# Reshaping a nanobody against a Desertifilum DUF4327 protein

The target is a DUF4327 domain-containing protein from Desertifilum.

Target sequence: MSQQVIHPMVKLQRQVQSLVDSKAIKPNDSIWKIALLYGDDWPRWKQELLAYEFTMQDPVGDLLAVEAWDDE

Starting nanobody, numbered sequentially along the chain: QVQLVETGGGLVQAGGSLRLSCAASGNNISKYNMGWFRQAPGKQRELVAAILSRRITDYADSVKGRFTISRDNTKGSVYLQMNSLKPEDTAVYYCAAIRLASPSYVEEYWGRGTQVTVSS

Co-folded model of the target and the binder:
């Protein structure tokens, strides 16, 4: 039977959503804050975010609002 | 707690260079990801450069190739070497130390900033 494949960006969304839910960060914080929290993984996440046309100044809430990710 | 103090700002001619220093006191900053940010009047504070591990650095596109971030964990300091300065680089520059201290708690410290003014 088929197996569910979780898009890598869904993993990032879940991690960031958890930080927002715990109030460690705010939805209006800029995406650059993710860089400073996830250091070793940041080059990969930045590459993905740029491919989906996010900028470092975009609010974290915009990342969390994406309902579906299309692979390139 | 961590206190951060930026130095090295000032007035410089376009094409010139400055070296900003961020001195930390209090807790050992080797556990923190460090960044330089800037804010010009009427604009949002923006990331300029980050040093996230010994090997991982990142830069805003507008400064890539001109600015270099480094850290000296022995001295508890972070530096920003700024070359080929342009009037567009005029801003208050802030040093920040940030880490995820637990799954629900971010430690975040900011300096008071240092003014950099680049005249044409």

All structures and binding effects here are computed predictions, with no experimental measurement behind them.

## CDR2 and CDR3 around the target's leucines

Under p.Ser53Tyr and p.Leu100Pro, predicted binding to the target is worse. In the starting binder, Leu100 rests against target Leu19, while Ser53 only grazes target Asp40. The variant cannot be placed reliably, so its contacts are unknown. Proline may remove a hydrophobic contact and constrain CDR3, but the bulky tyrosine could also contribute. The starting sequence remains the baseline.

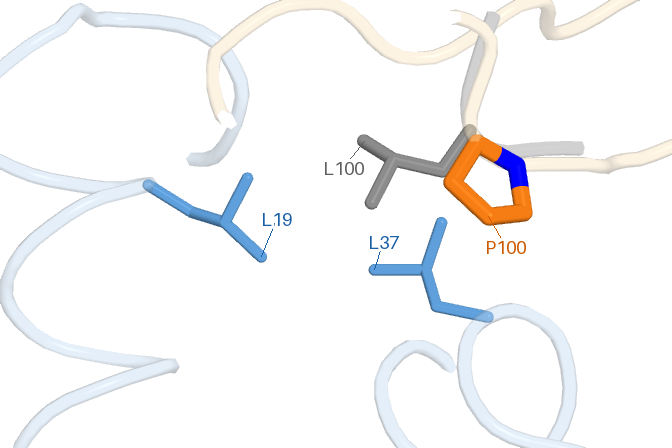
The p.Leu100Pro replacement, with the old side chain gray, the new one orange, and target Leu19 and Leu37 blue. Here and below, any dashes link polar atoms that lie close in one sampled model; only those that persist from model to model count as bonds in the text.

The p.Ile98Leu replacement boosts predicted affinity for the target. In CDR3, Ile98 lies against target Leu36 and Leu37. Leucine keeps both and also reaches target Lys33, although binder Asp58 stops packing against target Trp42. Moving the side chain's branch one carbon outward probably fits this nonpolar patch better without adding bulk. Leu98 enters the baseline.

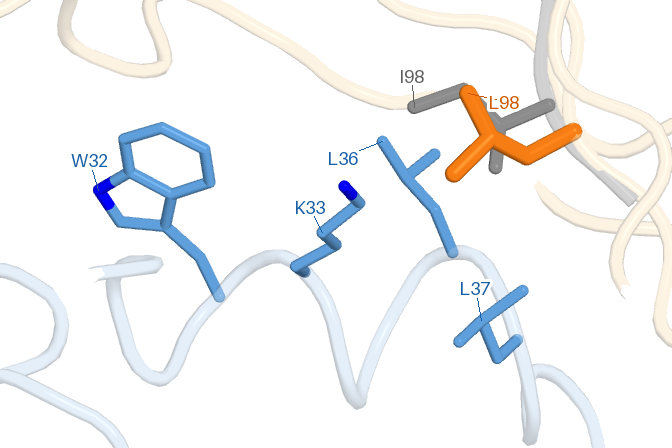
The p.Ile98Leu replacement beside target Trp32, Lys33, Leu36 and Leu37.

Should p.Leu52Ile and p.Leu98Tyr be adopted, the target is expected to be held more weakly. In CDR2, residue 52 keeps target Gly39 and Trp42 but trades Leu36 for Ala35, and binder Ser53 settles against target Gly39 and Asp40. Tyr98 meets the same residues as leucine did. A poorer fit of either new shape is plausible, though the contacts do not single out a cause. The baseline keeps both leucines.

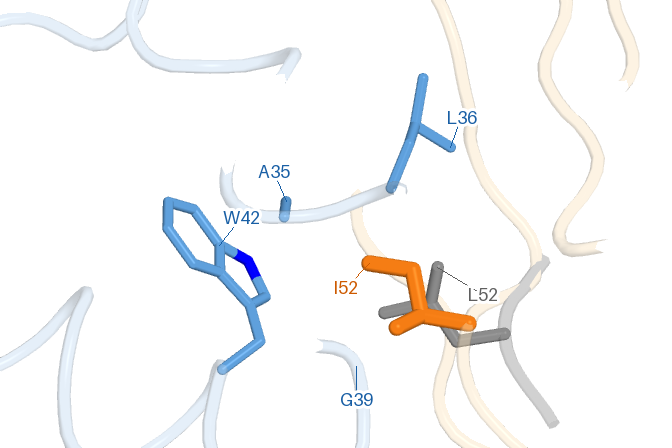
The p.Leu52Ile replacement with target Ala35, Leu36, Gly39 and Trp42.

Put simply, p.Met34Thr with p.Val106Ile makes this binder stick more tightly in the model. Residue 34, in CDR1, only brushes target Leu36 in either form. Ile106 keeps valine's contacts with target Ala24 and Leu37, and a backbone hydrogen bond appears between binder Ser104 and target Ser22. The extra carbon may help seat CDR3, but neither replacement is tested alone. Both join the baseline.

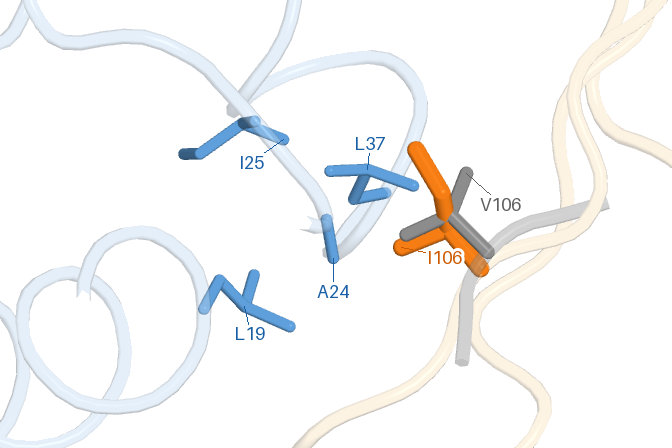
The p.Val106Ile replacement near target Leu19, Ala24, Ile25 and Leu37.

Under p.Ala50Trp, p.Leu98Trp and p.Ile106Trp, computed binding is far worse. In the baseline, Ala50 just reaches target Leu36, while Leu98 and Ile106 share target Leu37. No dependable arrangement emerges for the variant. Several large indole rings around the same short stretch of helix probably crowd it, however hydrophobic they are. None is carried forward.

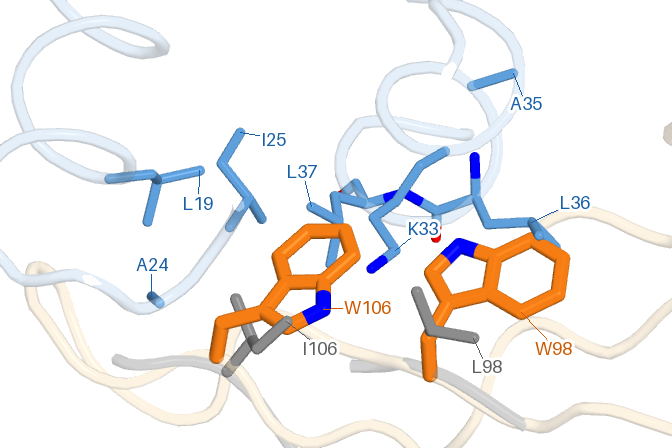
The p.Ile106Trp and p.Leu98Trp replacements laid onto the baseline's pose, near target Leu19, Ala24, Lys33, Leu36 and Leu37.

Together, p.Ser53Arg, p.Ile56Tyr and p.Leu98Phe compromise predicted affinity. Arg53, like serine, hardly meets target Asp40, and Tyr56 keeps target Pro43 but loses Asp40. Phe98 adds target Trp32 to its partners, and binder Arg54 gains a salt bridge to Asp40, yet binder Leu52 leaves target Ala35 and Leu36. The larger side chains may make new contacts at the expense of existing packing. The baseline stands.

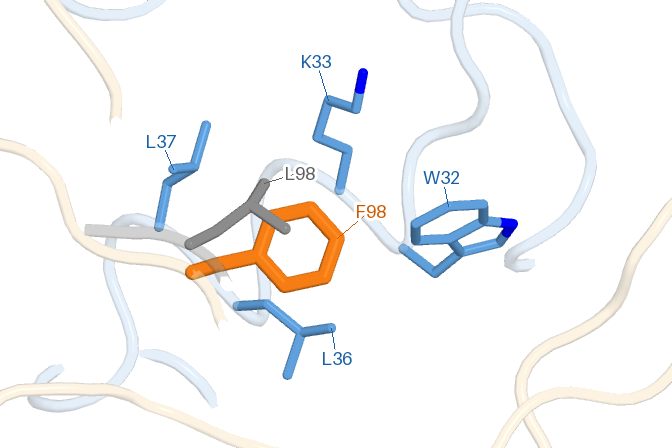
The p.Leu98Phe replacement with target Trp32, Lys33, Leu36 and Leu37.

## The CDR3 tip and the CDR2 flank

Should p.Ser104Pro be adopted, the target is predicted to be held more weakly. The backbone hydrogen bond from binder Ser104 to target Ser22 gives way to simple packing. Proline has no amide hydrogen to donate and restricts the shape of a loop, either of which could explain the loss. Ser104 stays.

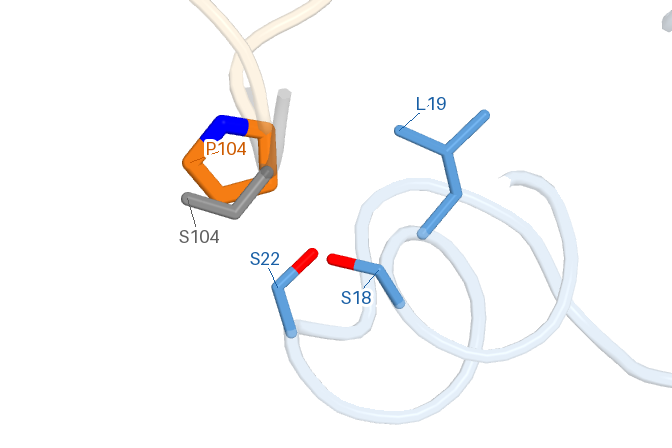
The p.Ser104Pro replacement beside target Ser18, Leu19 and Ser22.

In the model, p.Thr34Ser, p.Ile56Thr and p.Pro103Leu make this binder stick less tightly. Residue 34 remains at the fringe of target Leu36. The smaller, more polar Thr56 gives up isoleucine's packing on target Asp40 and Pro43, and Leu103 loses the backbone hydrogen bond to target Ser18. Either loss could weaken the interface, and the baseline is unchanged.

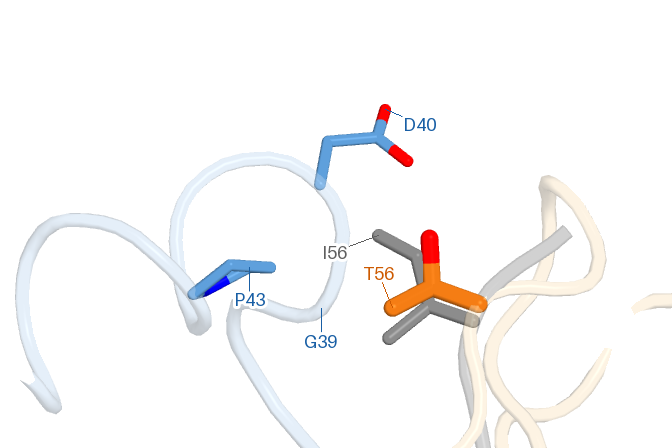
The p.Ile56Thr replacement with target Gly39, Asp40 and Pro43.

Under p.Leu52Phe, p.Leu100Asn and p.Ile106Val, modelled binding is far worse. Phe52 and Val106 keep their predecessors' partners, but polar Asn100 loses the packing that leucine makes with target Leu19 and Tyr38. Binder Leu47 also leaves target Trp32, while binder Asp58 regains packing on target Trp42. The lost hydrophobic contacts are a likely cause, though the replacements cannot be judged separately. All three are dropped.

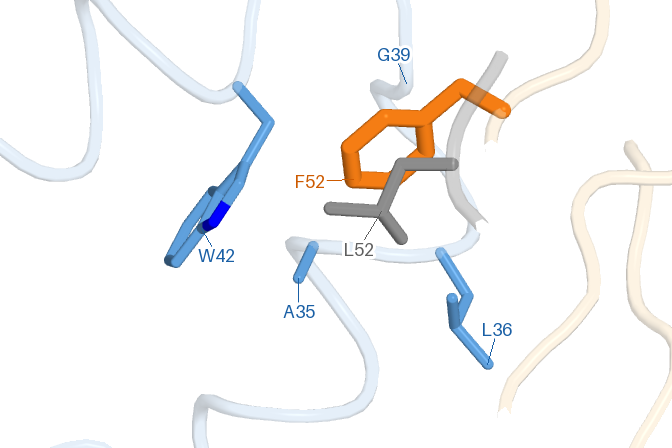
The p.Leu52Phe replacement near target Ala35, Leu36, Gly39 and Trp42.

The p.Tyr105Thr replacement leaves predicted affinity about the same. Both side chains only skim target Leu19 and Ala24, so the aromatic ring seems to contribute little despite its place in CDR3. With no clear gain, the baseline stays as it is.

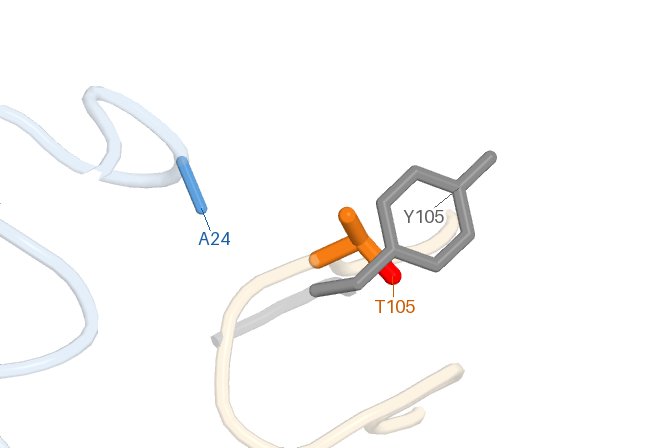
The p.Tyr105Thr replacement beside target Ala24.

## CDR2 beside target Asp40 and Trp42

Should p.Asp58Tyr, p.Tyr59Ile and p.Tyr105Thr be adopted, the target is expected to be held more tightly. Binder Asp58 touches target Trp32, hydrogen-bonds to Trp42 and forms a salt bridge with Lys46. Tyr58 exchanges these for packing against target Trp42 and Met56. Residue 59 goes from grazing Trp32 to having no stable contact, and residue 105 stays peripheral. Elsewhere, binder Ser53 gains packing and a hydrogen bond with target Asp40, and binder Ile106 reaches target Leu19.

A ring against tryptophan and methionine may be worth more than polar bonds that compete with water. Since p.Tyr105Thr is neutral alone, the gain probably comes from the CDR2 pair, in unknown shares. All three replacements enter the baseline.

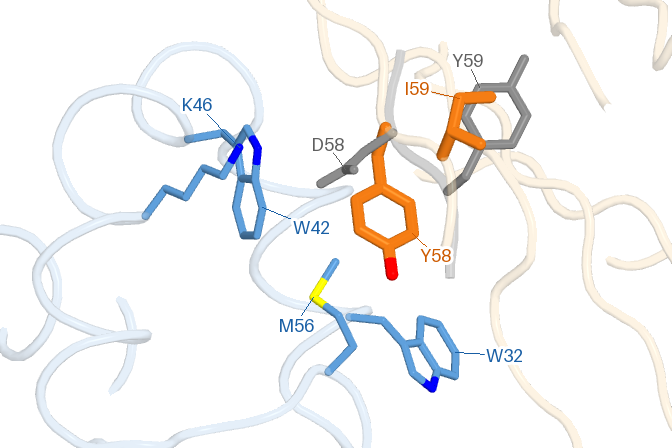
The p.Asp58Tyr and p.Tyr59Ile replacements with target Trp32, Trp42, Lys46 and Met56.

Put simply, p.Ser53Arg with p.Ser104Met is predicted to make this binder stick less tightly. Arg53 swaps serine's hydrogen bond and packing with target Asp40 for a salt bridge. Met104 keeps the backbone bond to target Ser22 and adds packing there, and binder Leu100 gains target Leu37. However, binder Leu52 loses target Ala35, and binder Ile56 loses target Pro43. The long arginine may unsettle CDR2 despite its complementary charge. Both serines stay.

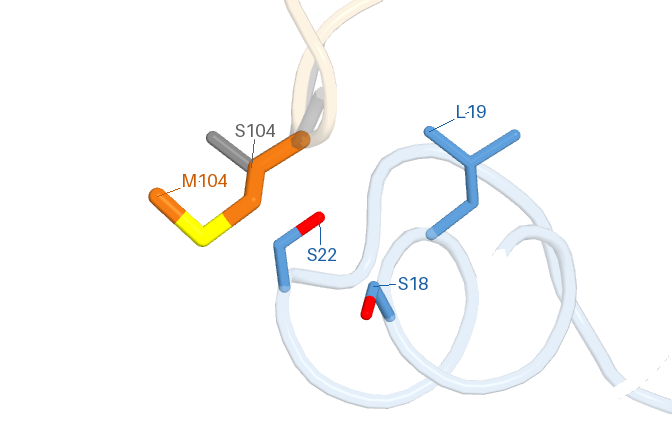
The p.Ser104Met replacement near target Ser18, Leu19 and Ser22.

## Along the CDR3 loop

Under p.Arg99Gln, computed binding is essentially unaffected. Although residue 99 sits between two interface leucines, arginine and glutamine alike make only glancing contact with target Leu37. The positive charge appears dispensable, and the baseline keeps Arg99.

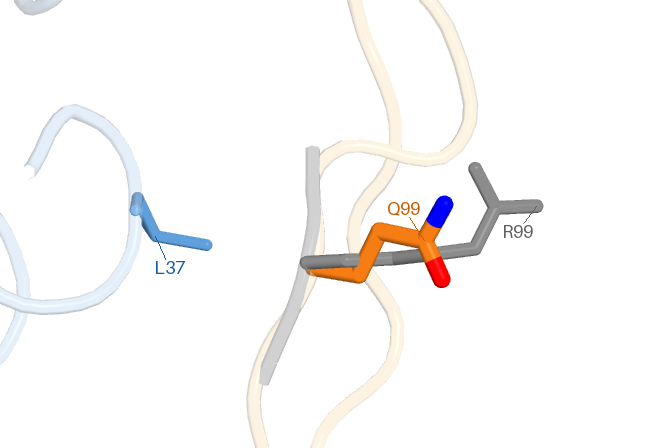
The p.Arg99Gln replacement beside target Leu37.

The p.Ser104Asp replacement spares predicted affinity without improving it. Aspartate preserves the backbone hydrogen bond to target Ser22 and adds packing against it. Set beside the proline design, this suggests that the backbone matters more here than extra side-chain contact. Ser104 is retained.

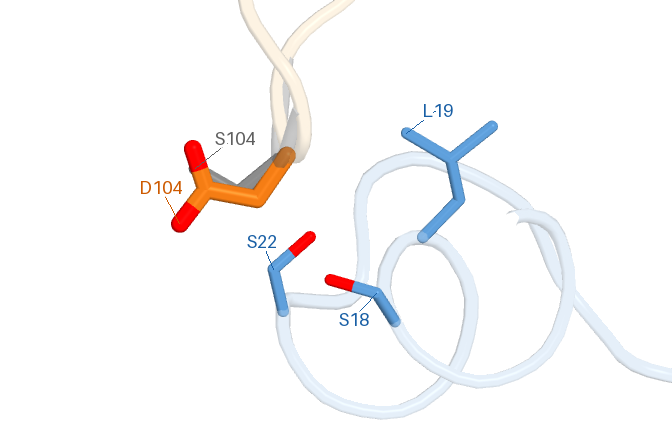
The p.Ser104Asp replacement with target Ser18, Leu19 and Ser22.

Should p.Pro103Lys be adopted, the target is expected to be held about as tightly. Lysine keeps the backbone hydrogen bond to target Ser18, and binder Leu100 picks up target Leu37. The bond does not seem to require proline's ring, although it disappears in the design containing Leu103. The baseline keeps Pro103.

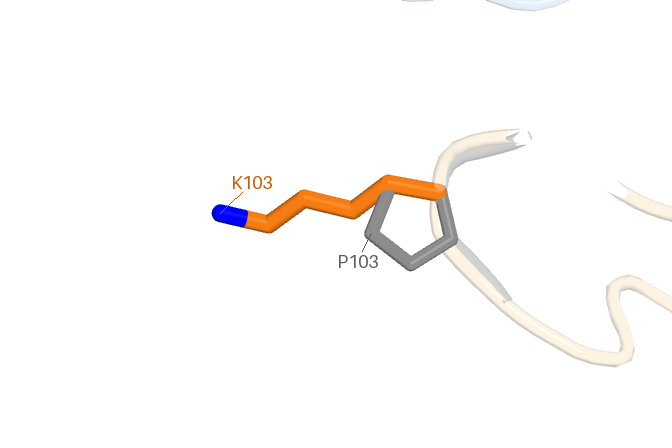
The p.Pro103Lys replacement, with no target residue close enough to be drawn.

Put simply, p.Leu98Tyr with p.Glu108Asp is predicted to make this binder stick far less tightly. In the baseline, Leu98 nestles against target Lys33, Leu36 and Leu37, while binder Glu108 forms a salt bridge with that same lysine. The variant finds no trustworthy position on the target, so its contacts cannot be read. Aspartate keeps the negative charge but is one carbon shorter and may fall short of the lysine, while the tyrosine ring may crowd the same spot. Neither replacement is tested alone, and the baseline keeps Leu98 and Glu108.

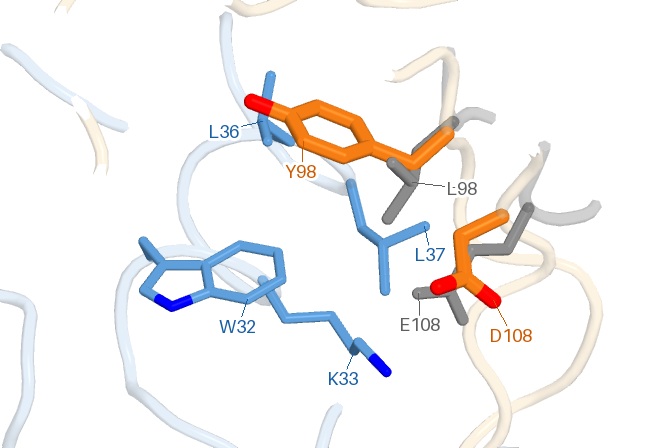
The p.Leu98Tyr and p.Glu108Asp replacements laid onto the baseline's pose, near target Trp32, Lys33, Leu36 and Leu37.

## The whole interface

The best design carries p.Met34Thr, p.Asp58Tyr, p.Tyr59Ile, p.Ile98Leu, p.Tyr105Thr and p.Val106Ile. It is predicted to bind far better than the start, with moderate confidence in the modelled interface.

Final sequence: QVQLVETGGGLVQAGGSLRLSCAASGNNISKYNTGWFRQAPGKQRELVAAILSRRITYIADSVKGRFTISRDNTKGSVYLQMNSLKPEDTAVYYCAALRLASPSTIEEYWGRGTQVTVSS

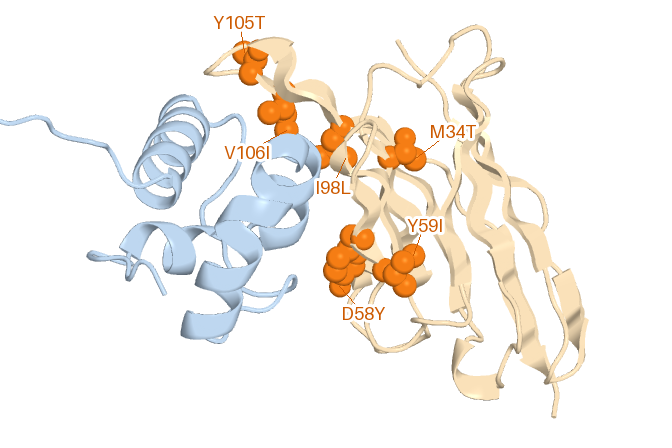
The final complex, with the target pale blue, the binder pale orange, and side chains that differ from the start as orange spheres.

The predictions favor medium-sized aliphatic side chains over the target's Leu19, Leu36 and Leu37, supplied by binder Leu52, Leu98, Leu100 and Ile106. The binder's framework residues Phe37, Leu47 and Trp110 cover target Trp32. An aromatic side chain appears to suit binder position 58, against target Trp42 and Met56, although Tyr58, like Ile106, is only introduced alongside other replacements.

Around this packing, the favored design has a small hydrogen-bonding Ser53 and a nonpolar Ile56 beside target Asp40. Binder Asn33 bonds to the backbone of target Leu36, and binder Glu108 pairs with target Lys33. The CDR3 backbone at 103 and 104 bonds to target Ser18 and Ser22, while positions 99 and 105 tolerate smaller polar side chains.

The predictions argue against proline at 104. With less certainty, because the replacements come in groups, they also disfavor aromatic rings at 98, bulky residues at 53, a shorter acid at 108, and giving up Leu52, Ile56 or Leu100.